# Substitutions in a minibinder against a glutathione binding-like protein

The target was a glutathione binding-like protein from an unclassified *Mesorhizobium*.

Target sequence: MLDWVASQYPALGVEGPMGRTRVLEALTYVSTEIHRSFKPMWHQGSDAEKAKARATITTQLGLFSDELKTDYLFGDKPSVADFYLFVMLLWAARFQVAVPAPLEALRARIAARPAVRAAMVREGLV

Starting binder sequence: MSILEYYEKIAKEEVEKSKNDGEEPSEEFRELKIETFEELIDNELSDEEEEEFVALQLKYARYF

Structure prediction before any mutation:
């Protein structure tokens, strides 16, 4: 089902594999909605702005939680969308954002991956 | 230059612009970010790319 990418590059529109389209949608949503919603935490928002941002982010994470049916967002292997969301989940923990239990489990699964742990060591998080 | 090496180069430049011009990343950088991430869908991440991608987000994403 997901062996399409190399053979379908020029025709990735409607005819492309649904899996690639879903990964791209997830990446775009994380970038434009979730990531942006953290601005008050990183850029000295007021307490009221931070509280509103936490509630918004929890709601946005709920959409991912509702769609999570497998170990990773789109199956038994992670995609770039899983790793980008992982960084947002680390921020959620840092800034005390309430995270649905399925996404806390996803964060733990990703954190246990050797390459991810190496990245966290490089950046001083573990 | 790998795609993630290029991303880091541009992310560094964007951080420097933010210091001088304000805090918001340029729309051009936002578009490049999505294009870069999209290409990572098309090329299954190696272990090295997985580590590097995560490290780059941990290091730079807070500025954008």
């Amino acid at each position: 089902m997901l062996d399409w990418v190399a053979s379908q590059y020029p025709a990735l529109g409607v005819e492309g594999p649904m899996g690639r389209t879903r990964v791209l949608e997830a990446l775009t949503y994380v970038s434009t909605e979730i990531h942006r919603s953290f601005k008050p935490m990183w850029h000295q928002g007021s307490d009221a702005e931070k509280a509103k941002a936490r509630a918004t982010i929890t709601t946005q994470l709920g959409l991912f939680s509702d769609e999570l049916k497998t170990d990773y967002l789109f199956g038994d292997k992670p995609s770039v969308a899983d790793f980008y969301l992982f960084v947002m989940l680390l921020w959620a923990a840092r800034f005390q954002v309430a995270v649905p239990a399925p996404l806390e489990a996803l964060r733990a699964r990703i954190a246990a991956r050797p390459a991810v742990r190496a990245a966290m060591v490089r950046e001083g998080l573990v | 230059m790998s795609i993630l090496e290029y991303y880091e180069k541009i992310a560094k430049e964007e951080v420097e612009k933010s210091k001088n011009d304000g805090e918001e990343p340029s729309e051009e950088f936002r578009e490049l970010k999505i294009e870069t991430f999209e290409e990572l869908i098309d090329n299954e991440l190696s272990d090295e790319e997985e580590e590097e991608f995560v490290a780059l987000q941990l290091k730079y994403a807070r500025y954008f």

Nothing here was measured experimentally: all structures and effects on binding were computational predictions.

## Nonpolar side chains on helices 2 and 3

L58V, in binder helix 3, was predicted to impair binding relative to the starting sequence, which remained the working design. The leucine had reached target V87, M120, E123 and L125, whereas valine met only A119 and M120. The pose shifted, bringing binder R30 against target S31 and H35 and breaking the hydrogen bond from binder K33 to target Y84. Valine was probably too short to fill this largely nonpolar patch.

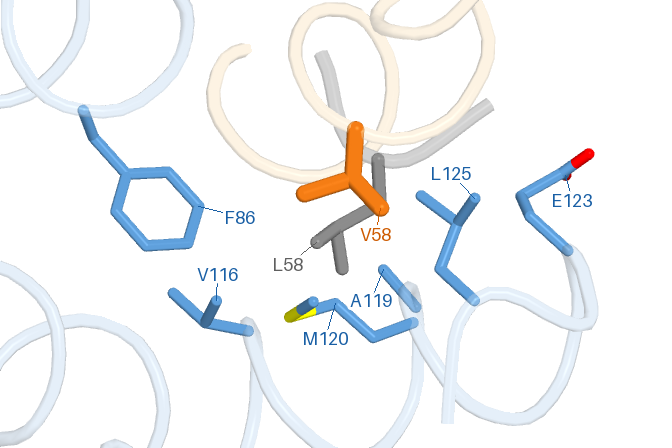
L58V with the old binder laid onto the new pose, showing the old side chain in gray, the new one in orange, and target F86, V116, A119, M120, E123 and L125 in blue. Here and below, any dashes link polar atoms that lie close in one sampled model; the text goes by what most predictions agree on, which may be fewer bonds.

In helix 2, L40V also impaired predicted binding. Both leucine and valine touched target V80, and binder I41 joined them in the mutant, so no lost contact explained the result. Valine's shorter reach or its lower preference for helices may have mattered.

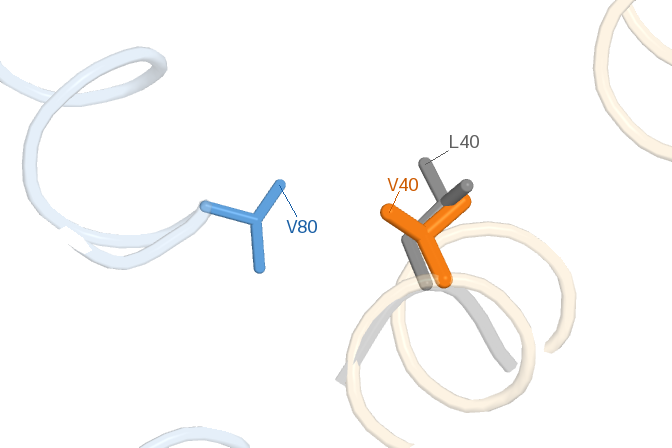
L40V beside target V80.

The A61I mutant was predicted to bind less well. Near the end of helix 3, isoleucine kept alanine's backbone hydrogen bond to target H35 and its contact with W91, and added packing against H35 and Y84. Farther back along the helix, however, binder F53, V54 and Q57 lost touch with target Y84, F86 and V87, respectively. The extra bulk seemed to gain local contacts at the expense of how the helix sat.

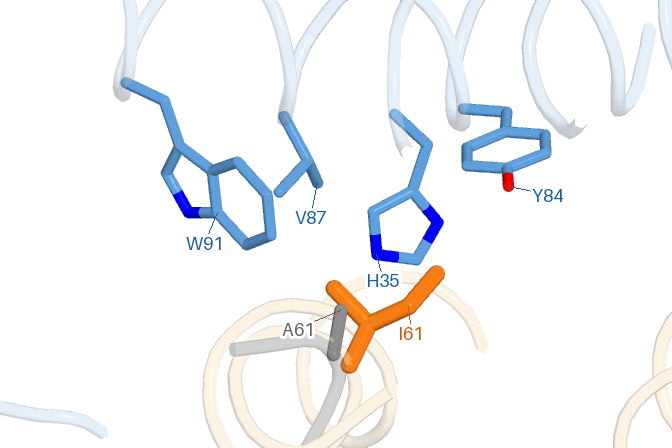
A61I among target H35, Y84, V87 and W91.

## Charged positions in the loop and helix 3

D42E left predicted binding essentially unchanged. In the loop after helix 2, aspartate had both rested against target R20 and formed a salt bridge with it. Glutamate, longer by one methylene, kept only the salt bridge. The substitution was not carried forward.

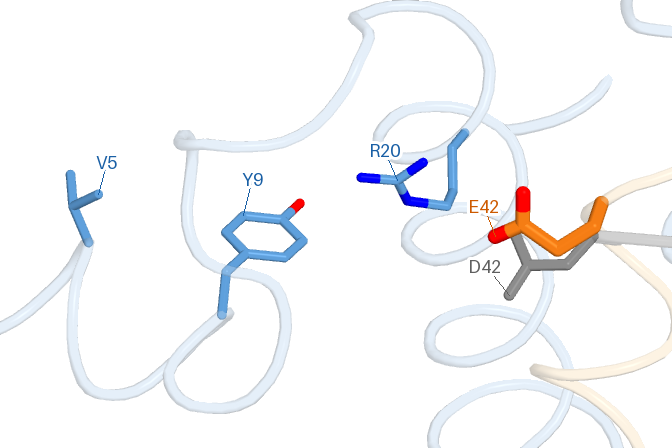
D42E with target V5, Y9 and R20.

Reversing a charge with R62E made no appreciable difference to predicted binding, and the working design kept arginine. Both side chains lay against target W42 and W91 at the end of helix 3. Contact with these tryptophans apparently did not require a positive charge.

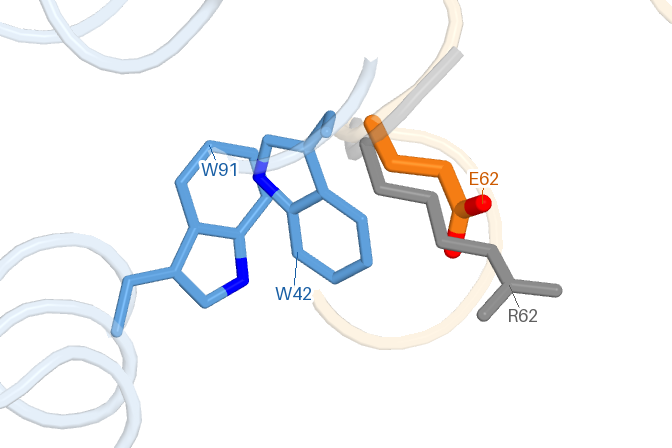
R62E next to target W42 and W91.

E50F was predicted to impair binding. Early in helix 3, the glutamate had formed a salt bridge with target R113 while lying against F83, A115 and V116. Phenylalanine kept only F83 from that group and picked up V80. Binder L45 also lost target F83, and binder V54 lost F86 and V116. The ring likely cost both a charge pair and the fit of its neighbors.

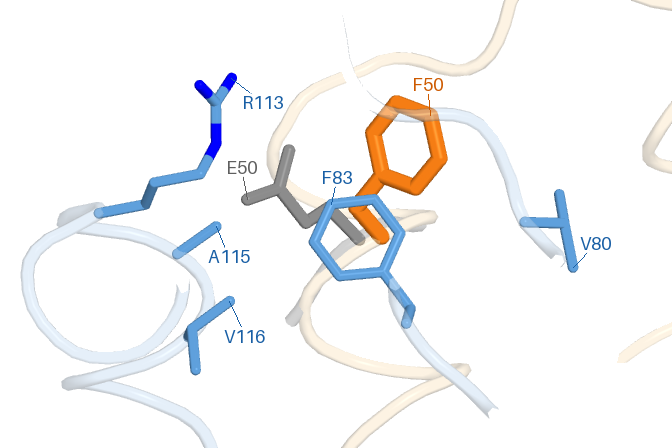
E50F with target V80, F83, R113, A115 and V116.

Predicted binding was about the same with D47E, which was not adopted. Either acid, near the start of helix 3, only grazed target A115. Binder K33 gained packing against target Y84 without evident benefit.

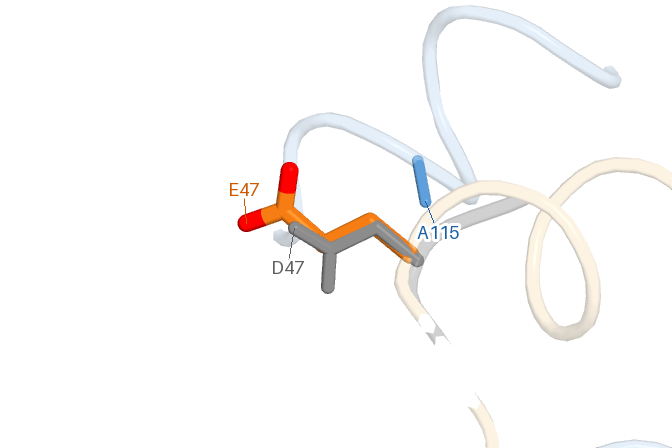
D47E near target A115.

D42Y was likewise neutral for predicted binding, so the working design was still the starting sequence. Tyrosine leaned against target R20 but could not replace aspartate's salt bridge. Together with D42E, this suggested a tolerant loop position, perhaps because binder E38 also paired with R20.

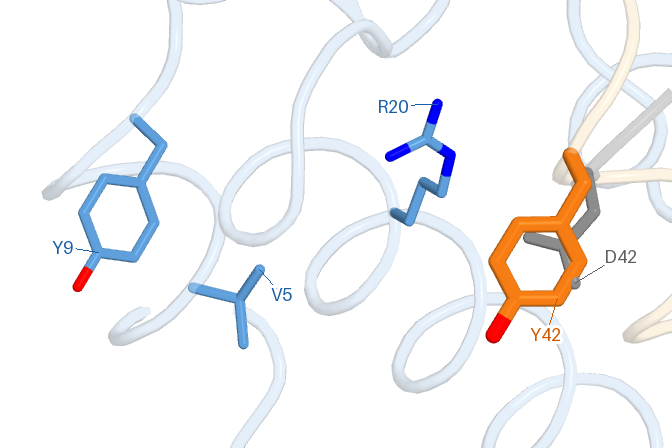
D42Y with target V5, Y9 and R20.

## The end of helix 3, beside target H35 and W91

A61G was predicted to improve binding and entered the working design. Glycine preserved the backbone hydrogen bond to target H35 and gave up alanine's contact with W91, so the contacts alone did not account for the gain. Since isoleucine had been unfavorable here, one reading was that space was tight and the backbone settled more easily without a side chain. Glycine's flexibility may also have helped.

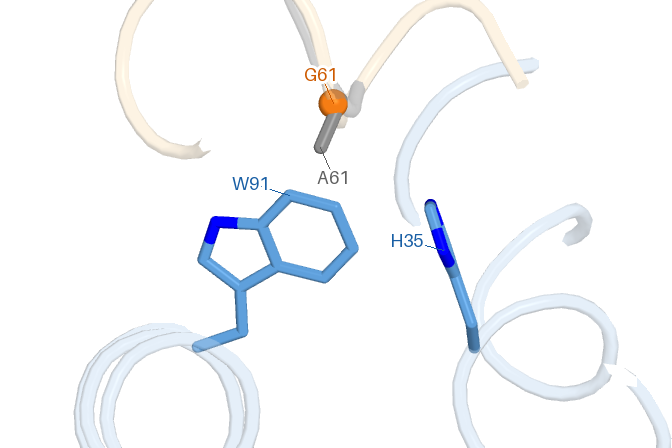
A61G beside target H35 and W91.

Adding R62Y to this working design impaired predicted binding. Arginine had contacted target W42 and W91 and, in this background, made a backbone hydrogen bond to H43. Tyrosine retained the tryptophans and spread across target H35, R36, F38 and K39. Its backbone hydrogen bond went to H35, while binder G61 lost its own bond to that histidine and binder Y63 bonded to target H43. The rearrangement may have outweighed the larger contact area.

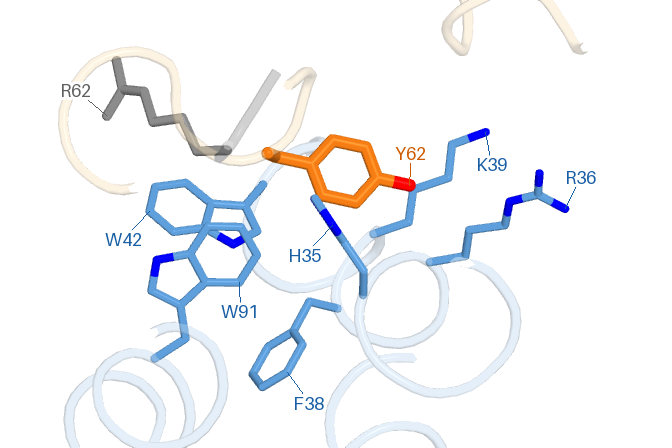
R62Y among target H35, R36, F38, K39, W42 and W91.

## The surface around target V80 and Y84

L40A was predicted to impair binding severely. Alanine had no persistent contact with the target where leucine had covered V80, and the salt bridge between binder E38 and target R20 disappeared too. Alanine suits helices well, so the decline from leucine through valine to alanine pointed to nonpolar reach as the likely requirement, although the two mutants came from different working designs.

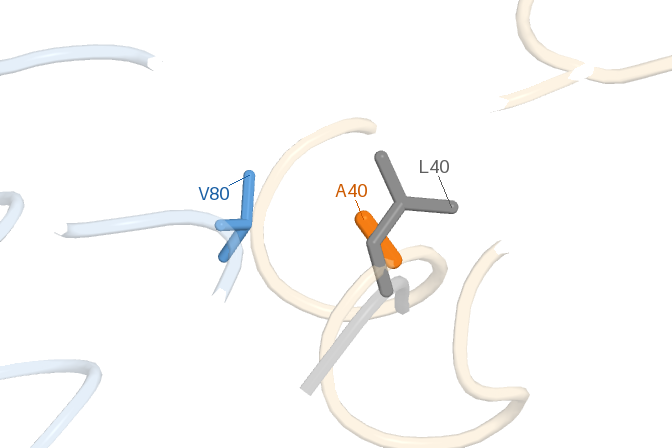
L40A and target V80.

The K33D mutant had weaker predicted binding. From helix 2, lysine had hydrogen-bonded to target S31 and Y84, while aspartate found no lasting partner. A new contact between binder L45 and target V80 did not compensate. Lysine's length and its ability to donate hydrogen bonds probably suited these hydroxyl-bearing residues.

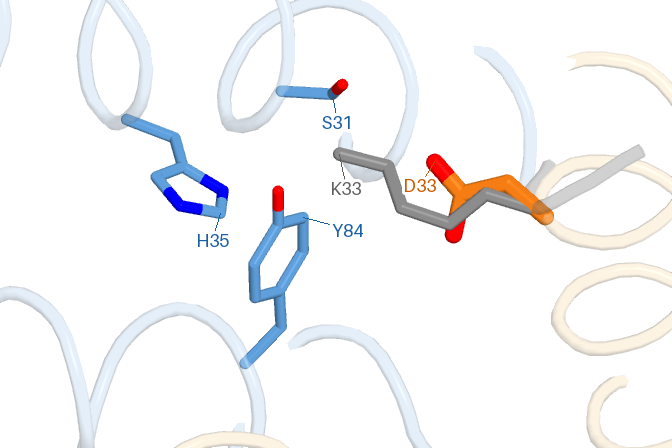
K33D with target S31, H35 and Y84.

Predicted binding also suffered with F53Y. In helix 3, either ring sat against target V80, F83 and Y84, leaving the difference unexplained by the contacts. One possibility was the cost of placing a hydroxyl group in a mostly hydrophobic site, away from water.

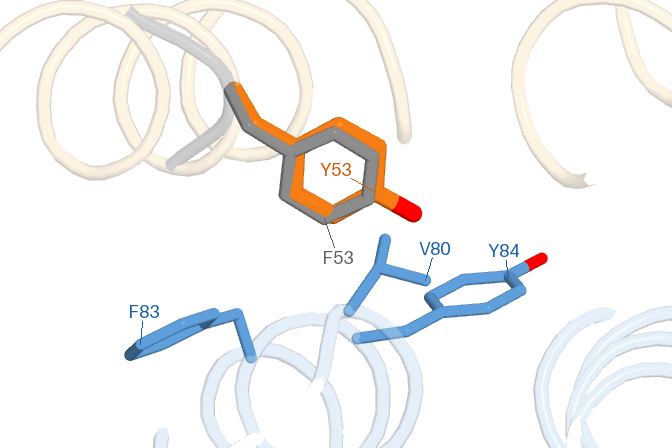
F53Y against target V80, F83 and Y84.

## Helix 3, from the target's tryptophans to its arginines

R62P improved predicted binding and joined A61G in the working design. Proline maintained arginine's contacts with target W42 and W91 and the backbone hydrogen bond to H43. Elsewhere, packing against target R122 passed from binder E51 to binder A55. With the local partners unchanged, the cause was uncertain. A compact, rigid ring can sit well against tryptophan, and so near the C-terminus proline had little helix left to disrupt.

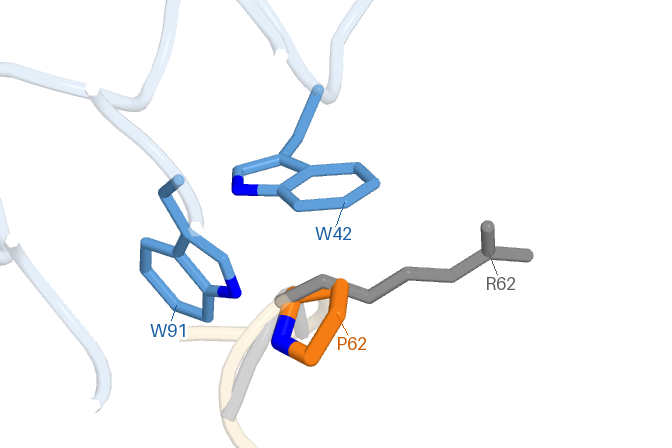
R62P beside target W42 and W91.

E52P brought a large loss in predicted binding. Glutamate's salt bridge with target R122 gave way to a glancing contact. Binder L40 also lost its packing against target V80, as did binder E50 against target R113, although binder Q57 gained target Y84. Proline lacks the backbone NH used in helical hydrogen bonding and may have distorted helix 3 here, but this mutant could not separate that effect from the loss of charge.

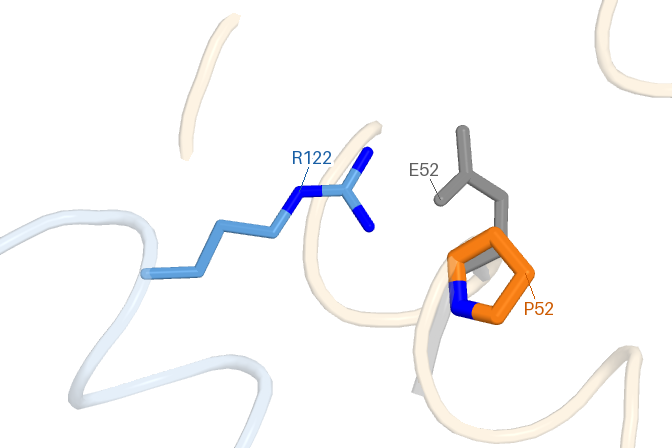
E52P near target R122.

E50F, now made alongside G61 and P62, was predicted to impair binding greatly. Phenylalanine again kept target F83 and reached V80 while abandoning R113, A115 and V116. Binder D47 took up a salt bridge with target R113, but binder E44 lost its bridge to target K77, and binder L45 and E51 parted from target F83 and A118, respectively. L45 lost F83 in both backgrounds, suggesting that the ring displaced a neighbor as well as removing a charge.

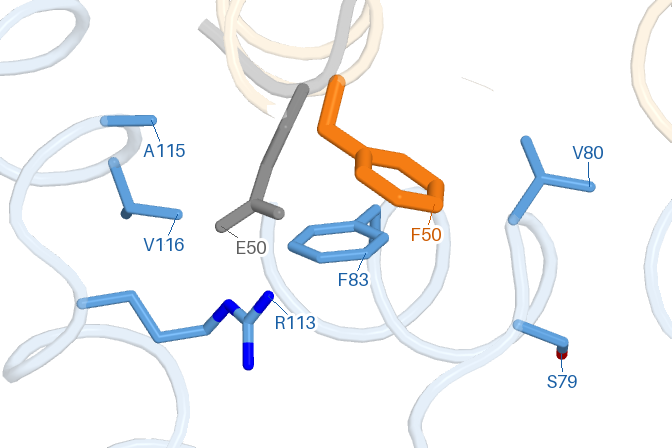
E50F with target S79, V80, F83, R113, A115 and V116.

## The interface as a whole

The best design overall was A61G+R62P. It was predicted to bind better than the starting binder, and its interface was modelled with confidence.

Final binder sequence: MSILEYYEKIAKEEVEKSKNDGEEPSEEFRELKIETFEELIDNELSDEEEEEFVALQLKYGPYF

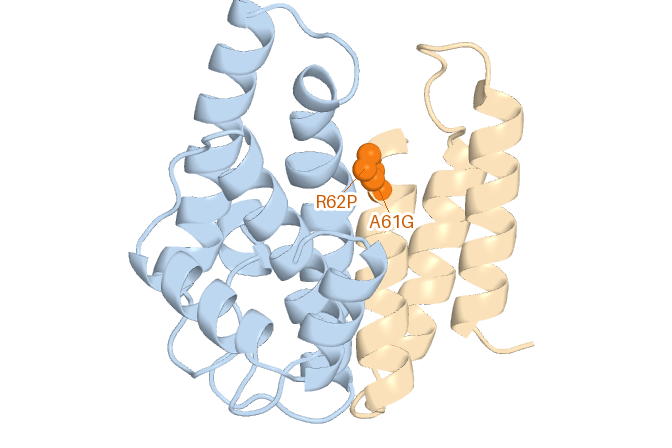
The whole final complex, with the target in pale blue, the binder in pale orange and the A61G+R62P substitutions as orange spheres.

The predictions favored a nonpolar center with side chains of sufficient reach: leucine at binder position 40 against target V80, phenylalanine at 53 against V80, F83 and Y84, and leucine at 58 spanning V87 to M120 and L125. Around it, they favored lysine at binder position 33 for hydrogen bonds to target S31 and Y84, and glutamates at 50 and 52 facing target R113 and R122, though each was compared with only one alternative. Binder F37, E38, I41 and V54 also lay in the modelled interface but were never varied. Positions 42 and 47 tolerated the substitutions tried.

Beside target H35, W42 and W91, the predictions preferred compact binder residues, with glycine at 61 and proline at 62. They disfavored isoleucine at 61 and tyrosine at 62, even though both touched more of the target. They also argued against shortening either leucine, adding a hydroxyl at 53, or placing a short acid at 33, phenylalanine at 50 or proline within helix 3 at 52.